Q: The target is a LysM peptidoglycan-binding domain-containing protein from Lacinutrix, possibly one domain of a longer chain, and the binder is a 66-residue minibinder. What is known of each before any swap is made?
Target sequence: MVRAKYQGVLDLGEKLNIANGDISEANGVLTVKGTAATPYDKNLLWDAIKSAGGESPSDIVADIAVADSSVFARHTVKSGETLGAIAKQYYGSAGKYNAIFSANTDILKNPDVIHPDQELIIPNL
Starting binder: SRELTKEEDEFLNRIEDMLTAFKRYIERLAEEAGGDPERRRRVRILRAIFLALAAIRNFLFRLFQQ

Modelled complex:
């Protein structure tokens, strides 16, 4: 019952490769534990929980740790993306694209030239 | 340099939406062009225009931070 309600959360956790995952259900409460790779992935999981269960759901208990909080996220460049669009995705602000450029100068030489499948570090601000 | 105002940030976000839409259009044309030399040439021209627009966006960002 409650597992079906939160199946979208569980599917997202699998897509994000959540480490040390544990899922149990007792007394109408779903308990999920695991480690997200980055703060952004943890935020995605909590957004999914709230989408399914509301702002303060009583039928799910989640304990999601973060493996690497030294970065905000990691991003694989998709066709058609710009650093500005990626900055907008992660920070809400395209103007913060230079923070991403500065964190990735080992592979980026021009902030306006990025290619699909490049792996970018999205720094904490 | 200074932080952007909310209005400046929103304006740059809109500019970025346009740049991304243009880049996606160009990349779709590139996929559709195949080996056609005339279509490939048009794609090259459009990519050059994209880079020029991106350079103007970069200059606006620097100007807003002064």
């Amino acid at each position: 019952m409650v597992r079906a309600k939160y199946q979208g959360v569980l599917d997202l956790g699998e897509k994000l490769n959540i480490a040390n995952g544990d899922i149990s259900e007792a007394n109408g409460v779903l308990t999920v534990k695991g480690t997200a790779a980055t703060p952004y992935d943890k935020n995605l999981l909590w957004d999914a929980i709230k989408s399914a269960g509301g702002e303060s759901p009583s039928d799910i208990v989640a304990d999601i740790a973060v493996a690497d909080s030294s970065v905000f996220a990691r991003h694989t460049v998709k066709s058609g993306e710009t650093l500005g669009a990626i900055a907008k995705q992660y920070y809400g602000s395209a103007g913060k694209y230079n923070a991403i450029f500065s964190a990735n100068t080992d592979i980026l030489k021009n902030p306006d030239v990025i290619h699909p499948d490049q792996e970018l570090i999205i720094p904490n601000l | 340099s200074r932080e952007l105002t909310k209005e400046e940030d929103e304006f740059l976000n809109r500019i970025e939406d346009m740049l991304t839409a243009f880049k996606r259009y160009i990349e779709r044309l590139a996929e559709e062009a195949g080996g056609d030399p005339e279509r490939r040439r048009r794609v090259r021209i459009l990519r050059a225009i994209f880079l020029a627009l991106a350079a103007i966006r970069n200059f606006l960002f620097r100007l807003f931070q002064q």

A: LysM domains are known for binding peptidoglycan, the sugar-and-peptide polymer of bacterial cell walls. The structures here are models, and every verdict on binding comes from a computed interface score, not from a measurement.

Q: Where on the target does the binder sit?

A: On a patch built from the loop Ser79 to Thr82, the helix residues Gly84, Ala85 and Lys88, the loop Gly92 to Gly95, Tyr97, and a loop around Asp112. The patch offers small residues, exposed backbone, one aromatic ring and two opposite charges, Lys88 and Asp112. The binder lays two helices on it. From helix 1, Asp17 forms a salt bridge with the target's Lys88, while Asp9, Asn13, Glu16 and Lys23 make hydrogen bonds. From helix 2, Arg57 forms a salt bridge with the target's Asp112, Asn58 hydrogen-bonds to Tyr97 and Asp112, and Phe50 and Phe61 add aromatic surface.

Q: The first mutant has three swaps, all in helix 1: isoleucine in place of Leu12, glutamine in place of Arg24 and alanine in place of Glu31. How does it compare with the start?

A: Predicted affinity is higher, so all three swaps are carried forward in the new incumbent. Leu12 only grazes the target's Ala94 and Gly95, whereas Ile12 rests firmly against Ala94. Residue 24 lies against the target's Gly80 before and after, and residue 31 has no steady contact either way. Elsewhere, Glu16 gains a hydrogen bond to the backbone of Gly84, and Thr20 gains one to Thr82. The swaps come together, so the gain can't be assigned to any one of them.

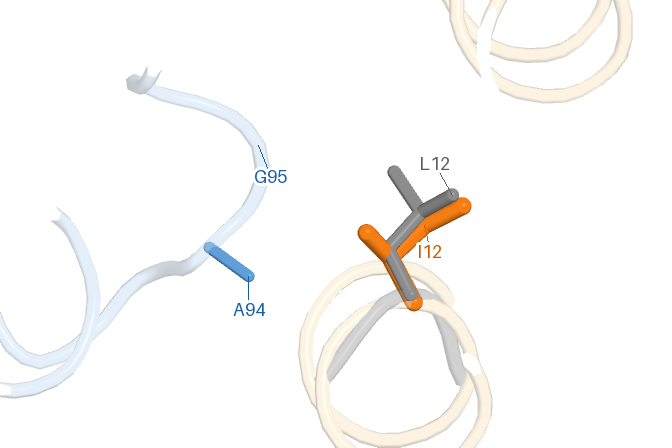
Isoleucine in place of the binder's Leu12, with the old side chain gray, the new one orange and the target's Ala94 and Gly95 blue. These views use one predicted model apiece and draw its polar contacts as dashes; the text counts only contacts that most of the models share.

Q: Next, in helix 2, lysine in place of Arg57. What happens?

A: Predicted affinity is much lower, and the incumbent stays. Arg57 forms a salt bridge with the target's Asp112; Lys57 loses it and only brushes Tyr97. Glu16 also loses its hydrogen bond to the Gly84 backbone. Since lysine is positively charged too, charge alone is probably not enough here.

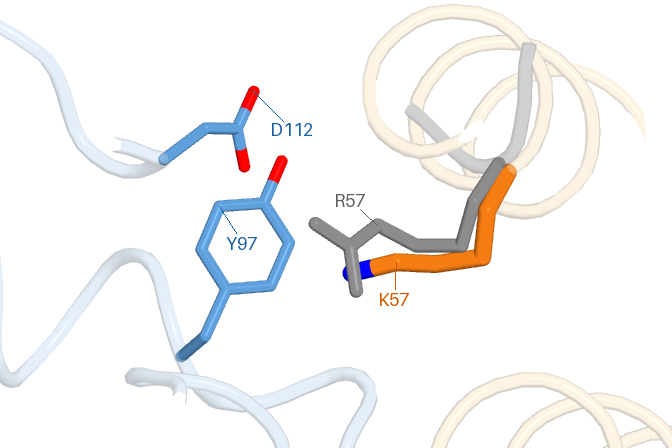
Lysine in place of the binder's Arg57, near the target's Tyr97 and Asp112.

Q: And asparagine in place of the same Arg57?

A: Again predicted affinity is much lower, and Arg57 is kept. The model gives Asn57 no reliable placement, so its new contacts can't be read. Asparagine is neutral, though, and can't form the salt bridge that Arg57 makes with the target's Asp112, which is a likely part of the cost.

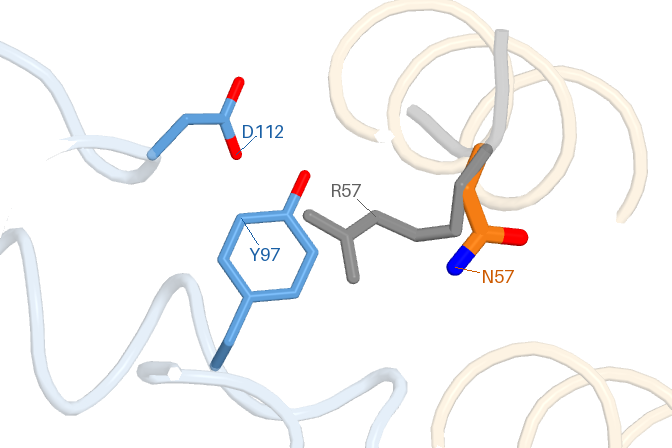
Asparagine in place of the binder's Arg57, near the target's Tyr97 and Asp112.

Q: Back in helix 1, how does threonine in place of Glu16 fare?

A: It gives a lower predicted affinity, so the incumbent is unchanged. Glu16 hydrogen-bonds to the target's Thr82 and to the backbone of Gly84, and lies against Gly84 and Ala94. Thr16 still lies against those two residues but makes neither hydrogen bond. The shorter side chain probably gives up polar contacts without adding anything in return.

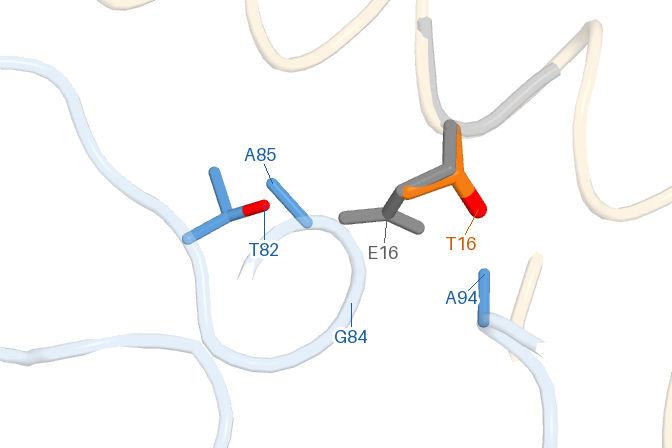
Threonine in place of the binder's Glu16, near the target's Thr82, Gly84, Ala85 and Ala94.

Q: Near the start of helix 1, serine in place of Glu7?

A: Predicted affinity is higher, and Ser7 joins the incumbent. Neither side chain has a steady contact with the target, so any effect is indirect. Phe61 now sits against the target's Ala94 and Tyr97, and Gln65 hydrogen-bonds to the backbone of Gly95, while Asp9 no longer rests against Ser93. Why a swap at residue 7 would bring these shifts is not clear from the contacts.

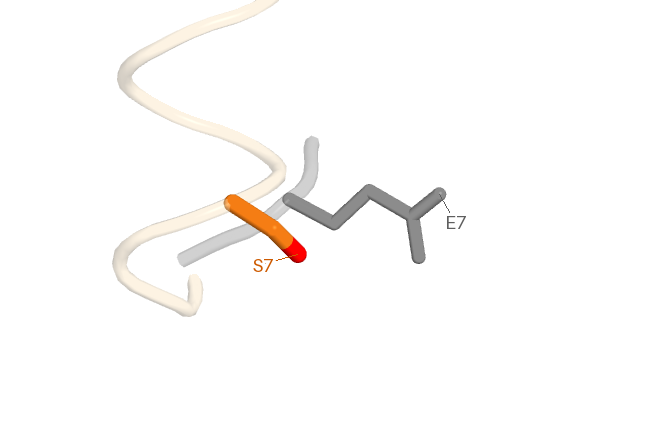
Serine in place of the binder's Glu7, with no target residue close enough to be drawn.

Q: Phenylalanine in place of Tyr25, also in helix 1?

A: There is no real change in predicted affinity, and the incumbent keeps Tyr25. Neither ring has a steady contact with the target, which fits the flat result. The mutant does lose Gln65's hydrogen bond to the Gly95 backbone, apparently at little cost.

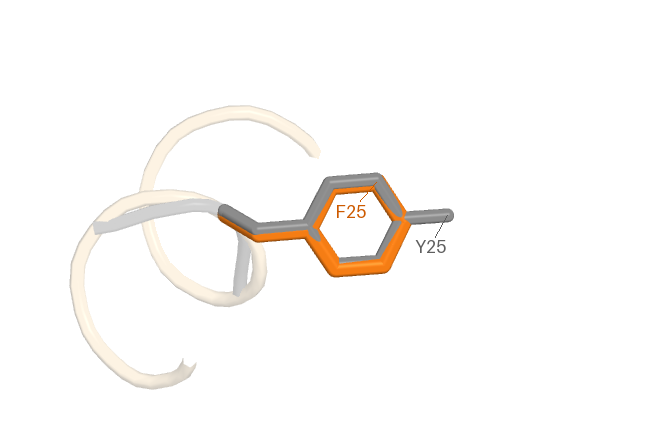
Phenylalanine in place of the binder's Tyr25, with no target residue close enough to be drawn.

Q: What about leucine in place of Lys23, further along the same helix?

A: Predicted affinity is lower, so Lys23 stays. It lies against the target's Gly80 and Glu81 and hydrogen-bonds to the Glu81 backbone; Leu23 keeps only the contact with Gly80. Thr20 loses its hydrogen bond to Thr82, and contacts from Phe61 and Gln65 also go, though Glu16 gains a hydrogen bond to the Ala85 backbone. A likely factor is that leucine, being nonpolar, can't replace the lysine's hydrogen bond.

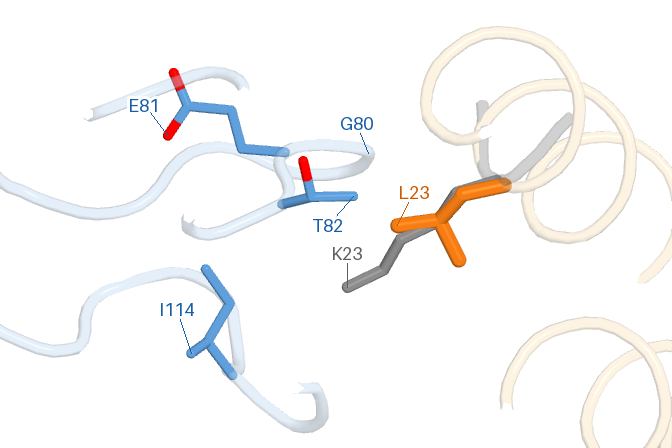
Leucine in place of the binder's Lys23, near the target's Gly80, Glu81, Thr82 and Ile114.

Q: In helix 2, isoleucine in place of Phe61?

A: Predicted affinity is about the same, and Phe61 remains in the incumbent. Phe61 covers the target's Ala94, Gly95 and Tyr97, while Ile61 keeps only Tyr97. Gln65's hydrogen bond to the Gly95 backbone is lost, and Asp9 settles against Ser93 again. The smaller side chain reaches less of the target, yet contact with Tyr97 may be enough to hold the level.

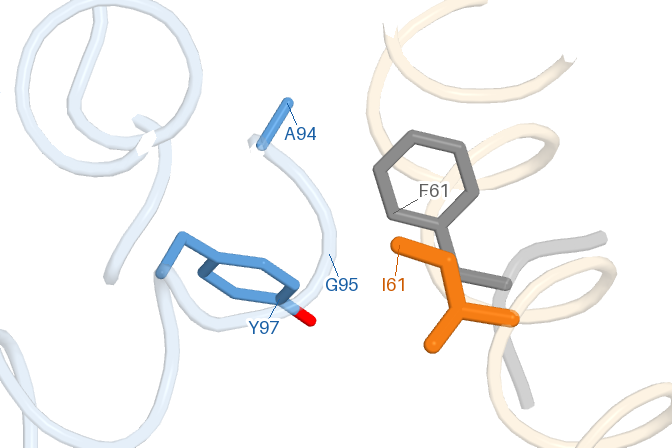
Isoleucine in place of the binder's Phe61, near the target's Ala94, Gly95 and Tyr97.

Q: Glu16 again, this time with tryptophan in its place?

A: This mutant matches the incumbent in predicted affinity and is not carried forward. Trp16 loses the glutamate's hydrogen bonds but spreads over the target's Thr82, Gly84, Ala94 and Tyr97. Lys23 gains a hydrogen bond to the Ile114 backbone, while Asn13 loses its contact with Lys88 and its hydrogen bond to the Gly92 backbone. Broad aromatic surface seems able to offset the lost polar contacts, which the small Thr16 could not do.

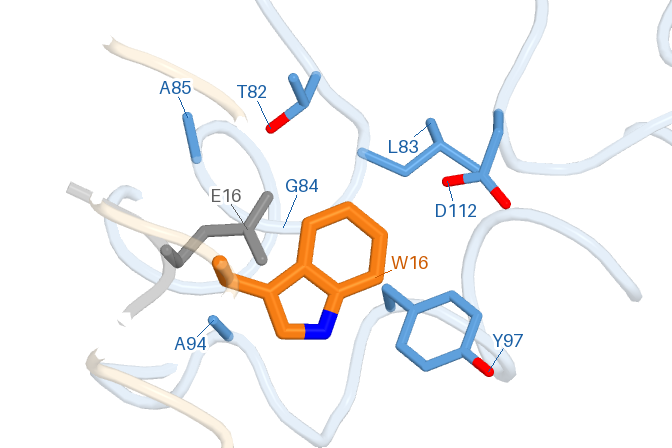
Tryptophan in place of the binder's Glu16, near the target's Thr82, Leu83, Gly84, Ala85, Ala94, Tyr97 and Asp112.

Q: Three swaps together now: asparagine in place of Gln24 in helix 1, with tyrosine in place of Phe50 and valine in place of Ala55 in helix 2?

A: Predicted affinity is much lower, and none of the three is kept. Asn24 has only marginal contact with the target's Ser79 and Gly80, where Gln24 lies against Gly80. Tyr50 likewise has a weaker hold on Thr82 than Phe50, and residue 55 stays at the margin of Asp112. Thr20's hydrogen bond to Thr82 and Leu51's contact with Asp112 also disappear. The loosened contacts fit the drop, but nothing separates the three swaps.

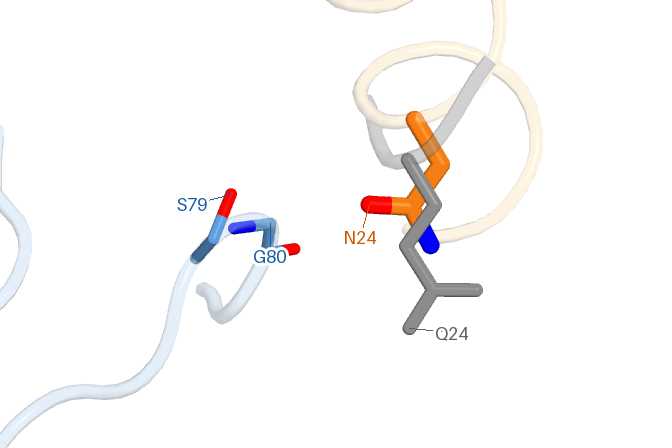
Asparagine in place of the binder's Gln24, near the target's Ser79 and Gly80.

Q: In helix 1, phenylalanine in place of Ile12?

A: Predicted affinity barely moves, so Ile12 stays. It rests against the target's Ala94, while Phe12 touches that residue only lightly, and Gln65 loses its hydrogen bond to the Gly95 backbone. The larger aromatic ring appears to find no extra surface to use.

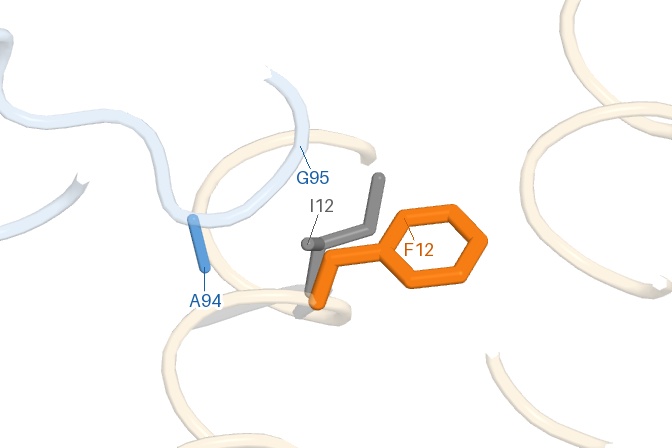
Phenylalanine in place of the binder's Ile12, near the target's Ala94 and Gly95.

Q: Valine in place of Glu27, in the same helix?

A: The two are level in predicted affinity, and Glu27 is retained. Both side chains have only slight contact with the target's Ser79 and Gly80. Losing a negative charge seems to matter little at this edge.

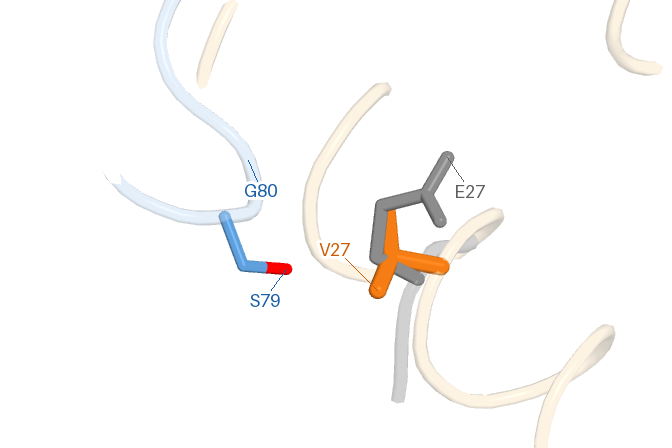
Valine in place of the binder's Glu27, near the target's Ser79 and Gly80.

Q: And serine in place of Asn13, near the middle of helix 1?

A: Much lower predicted affinity, so Asn13 stays. It lies against the target's Lys88 and hydrogen-bonds to the backbone of Gly92 and Ala94. Ser13 hydrogen-bonds to Lys88 instead and loses both backbone bonds. Ile12 and Phe61 also lose contacts, though Lys23 gains a hydrogen bond to the Ile114 backbone. Serine is polar but shorter, and probably can't replace what the asparagine does.

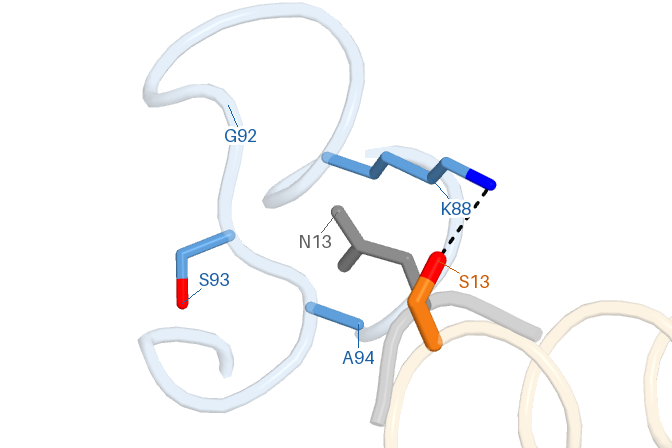
Serine in place of the binder's Asn13, near the target's Lys88, Gly92, Ser93 and Ala94.

Q: Another triple mutant: arginine in place of Gln24 in helix 1, with arginine in place of Glu38 and aspartate in place of Asn58 in helix 2?

A: Predicted affinity is lower, and the incumbent stands. Arg24, the starting residue restored, still lies against the target's Gly80, and residue 38 has no steady contact before or after. Asp58 keeps its contacts with Tyr97 but loses the hydrogen bond to Asp112. Two negative charges now sit close together, a plausible source of the loss, but the swaps are not tested apart.

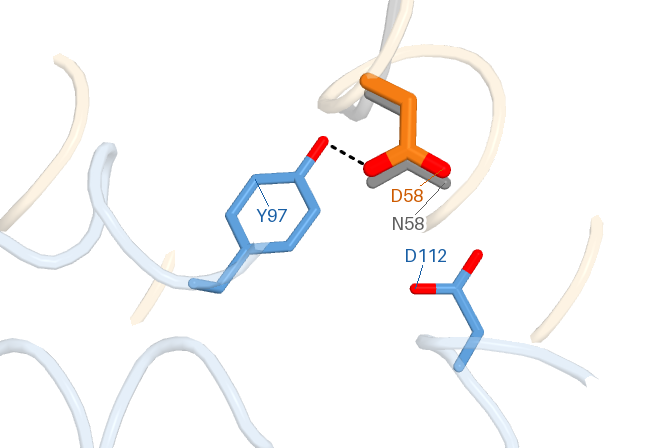
Aspartate in place of the binder's Asn58, near the target's Tyr97 and Asp112.

Q: Asn13 once more, with methionine in its place?

A: Predicted affinity is much lower here too, and Asn13 is kept. Met13 still lies against the target's Lys88, but both hydrogen bonds to the Gly92 and Ala94 backbone are gone. Methionine's nonpolar side chain is unlikely to make up for them.

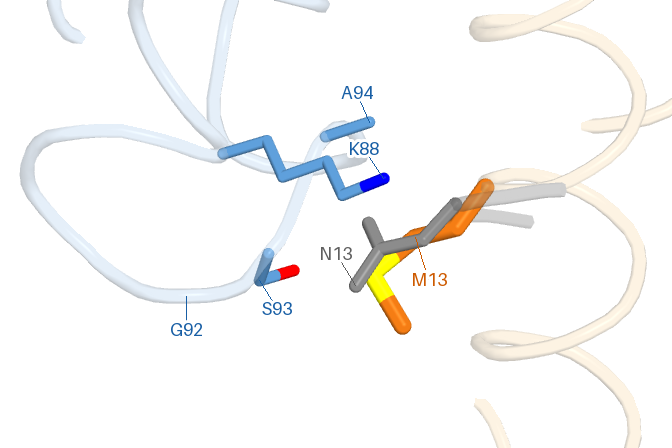
Methionine in place of the binder's Asn13, near the target's Lys88, Gly92, Ser93 and Ala94.

Q: In the loop before helix 1, proline in place of Glu3?

A: Predicted affinity is lower, so Glu3 remains. Neither residue has a steady contact with the target. Phe61 loses Ala94 and Gln65 loses the Gly95 backbone, but similar losses come with no penalty in other mutants, so the contacts don't explain the drop.

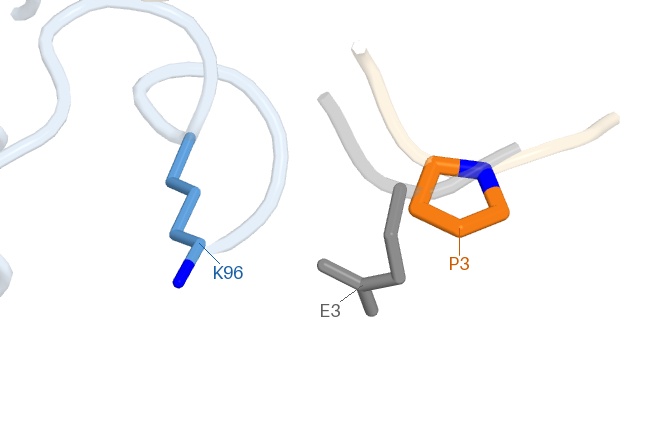
Proline in place of the binder's Glu3, with the target's Lys96 nearby.

Q: Valine in place of Phe61, in helix 2?

A: Predicted affinity is higher, and Val61 enters the incumbent. Like Ile61, it keeps Tyr97 and gives up the target's Ala94 and Gly95, while Asp9 regains Ser93 and Gln65 loses its hydrogen bond. Unlike in the isoleucine mutant, Arg57 now also lies against Tyr97. The smaller side chain may leave room for that, though this is only a possible reason.

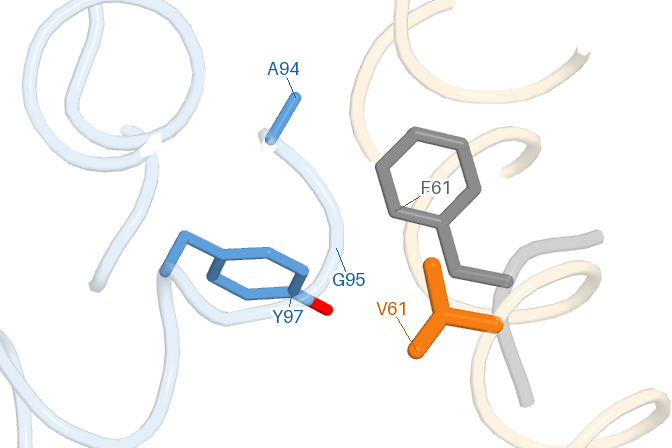
Valine in place of the binder's Phe61, near the target's Ala94, Gly95 and Tyr97.

Q: With Val61 in place, phenylalanine for Ile12 again?

A: As before, predicted affinity is about equal, and Ile12 stays. Phe12 has only light contact with the target's Ala94 and Gly95. Glu16 gains contact with Ala85 while Asp9 loses Ser93, so the small changes may roughly cancel.

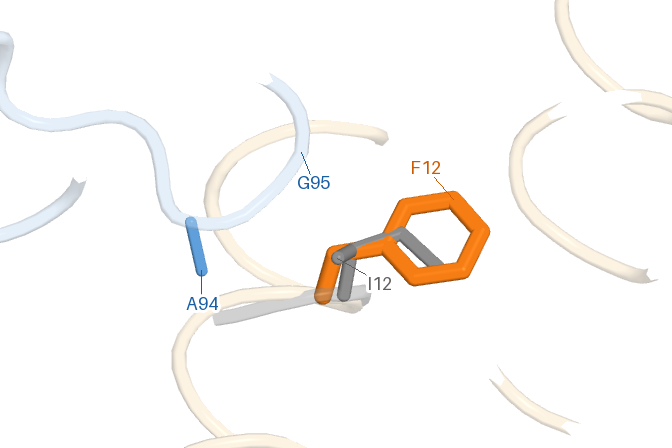
Phenylalanine in place of the binder's Ile12, in the design with Val61, near the target's Ala94 and Gly95.

Q: And leucine in place of Ile12, which restores the starting residue?

A: Predicted affinity holds steady, and the incumbent is unchanged. Leu12 grazes the target's Ala94 and Gly95, Leu4 gains contact with Gly95, and Asp9 loses Ser93. One nonpolar side chain for another seems to make little difference here.

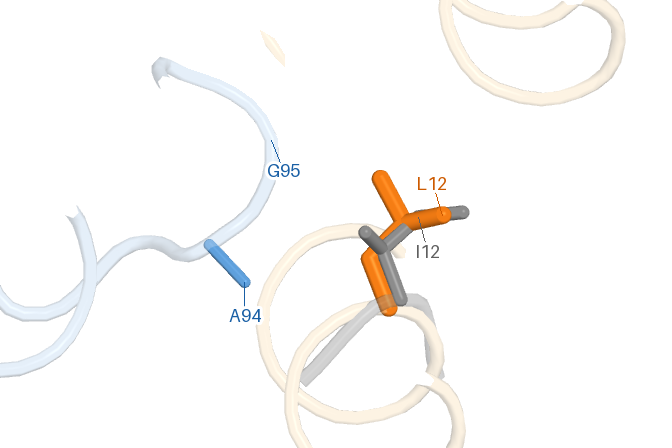
Leucine in place of the binder's Ile12, near the target's Ala94 and Gly95.

Q: Which design is best overall, and how does it differ from the start?

A: The best is the mutant that brought in Val61. It has five swaps relative to the start: Ser7, Ile12, Gln24, Ala31 and Val61. Its predicted affinity is much higher than the starting design's, and the model is confident of the interface. Whether it binds in reality is unknown.
Best design: SRELTKSEDEFINRIEDMLTAFKQYIERLAAEAGGDPERRRRVRILRAIFLALAAIRNFLVRLFQQ

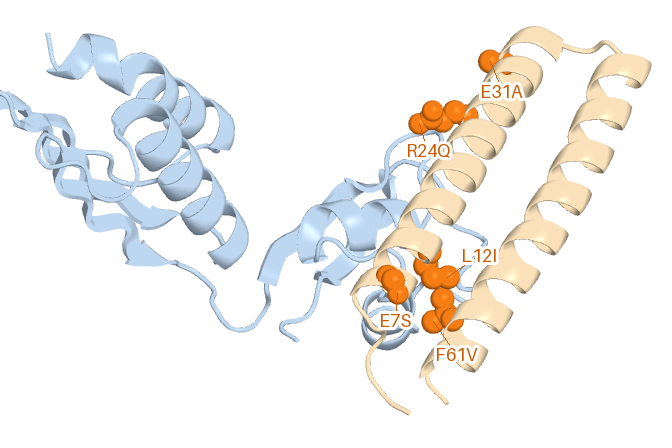
The whole complex of the best design, with the target pale blue, the binder pale orange and the side chains that differ from the start shown as orange spheres.

Q: So what does this target want from a binder?

A: The predictions most clearly favor Asn13 and Arg57. At 13, the side chain needs to hydrogen-bond to the target's backbone at Gly92 and Ala94; serine and methionine both lose those bonds and fare much worse. At 57, arginine's salt bridge with the target's Asp112 is favored, and neither lysine nor asparagine is a good substitute. Lys23 is worth keeping for its hydrogen bond to the Glu81 backbone, since leucine does worse.

Position 16 accepts two solutions, a glutamate that hydrogen-bonds or a tryptophan that covers more surface, but not the small threonine. Position 61 needs a nonpolar side chain against the target's Tyr97, with valine favored over phenylalanine and isoleucine. Position 12 accepts isoleucine, leucine or phenylalanine about equally, so the first mutant's gain may owe little to Ile12.

Some advice stays tentative. Avoiding a negative charge at 58, beside the target's Asp112, is sensible, but aspartate was only tried alongside other swaps. The same doubt covers Gln24, Phe50 and Ala55. Asp9, Asp17, Leu51 and Ala54 also touch the target but were never varied, so their importance is inferred from contacts alone.

Residues away from the interface still count: serine at 7 is favored and proline at 3 is not, for reasons the contacts don't show, while swaps at 25 and 27 change little. Overall, the predictions favor keeping the hydrogen bonds to the target's backbone and the salt bridge to Asp112, then adjusting the nonpolar contacts around them.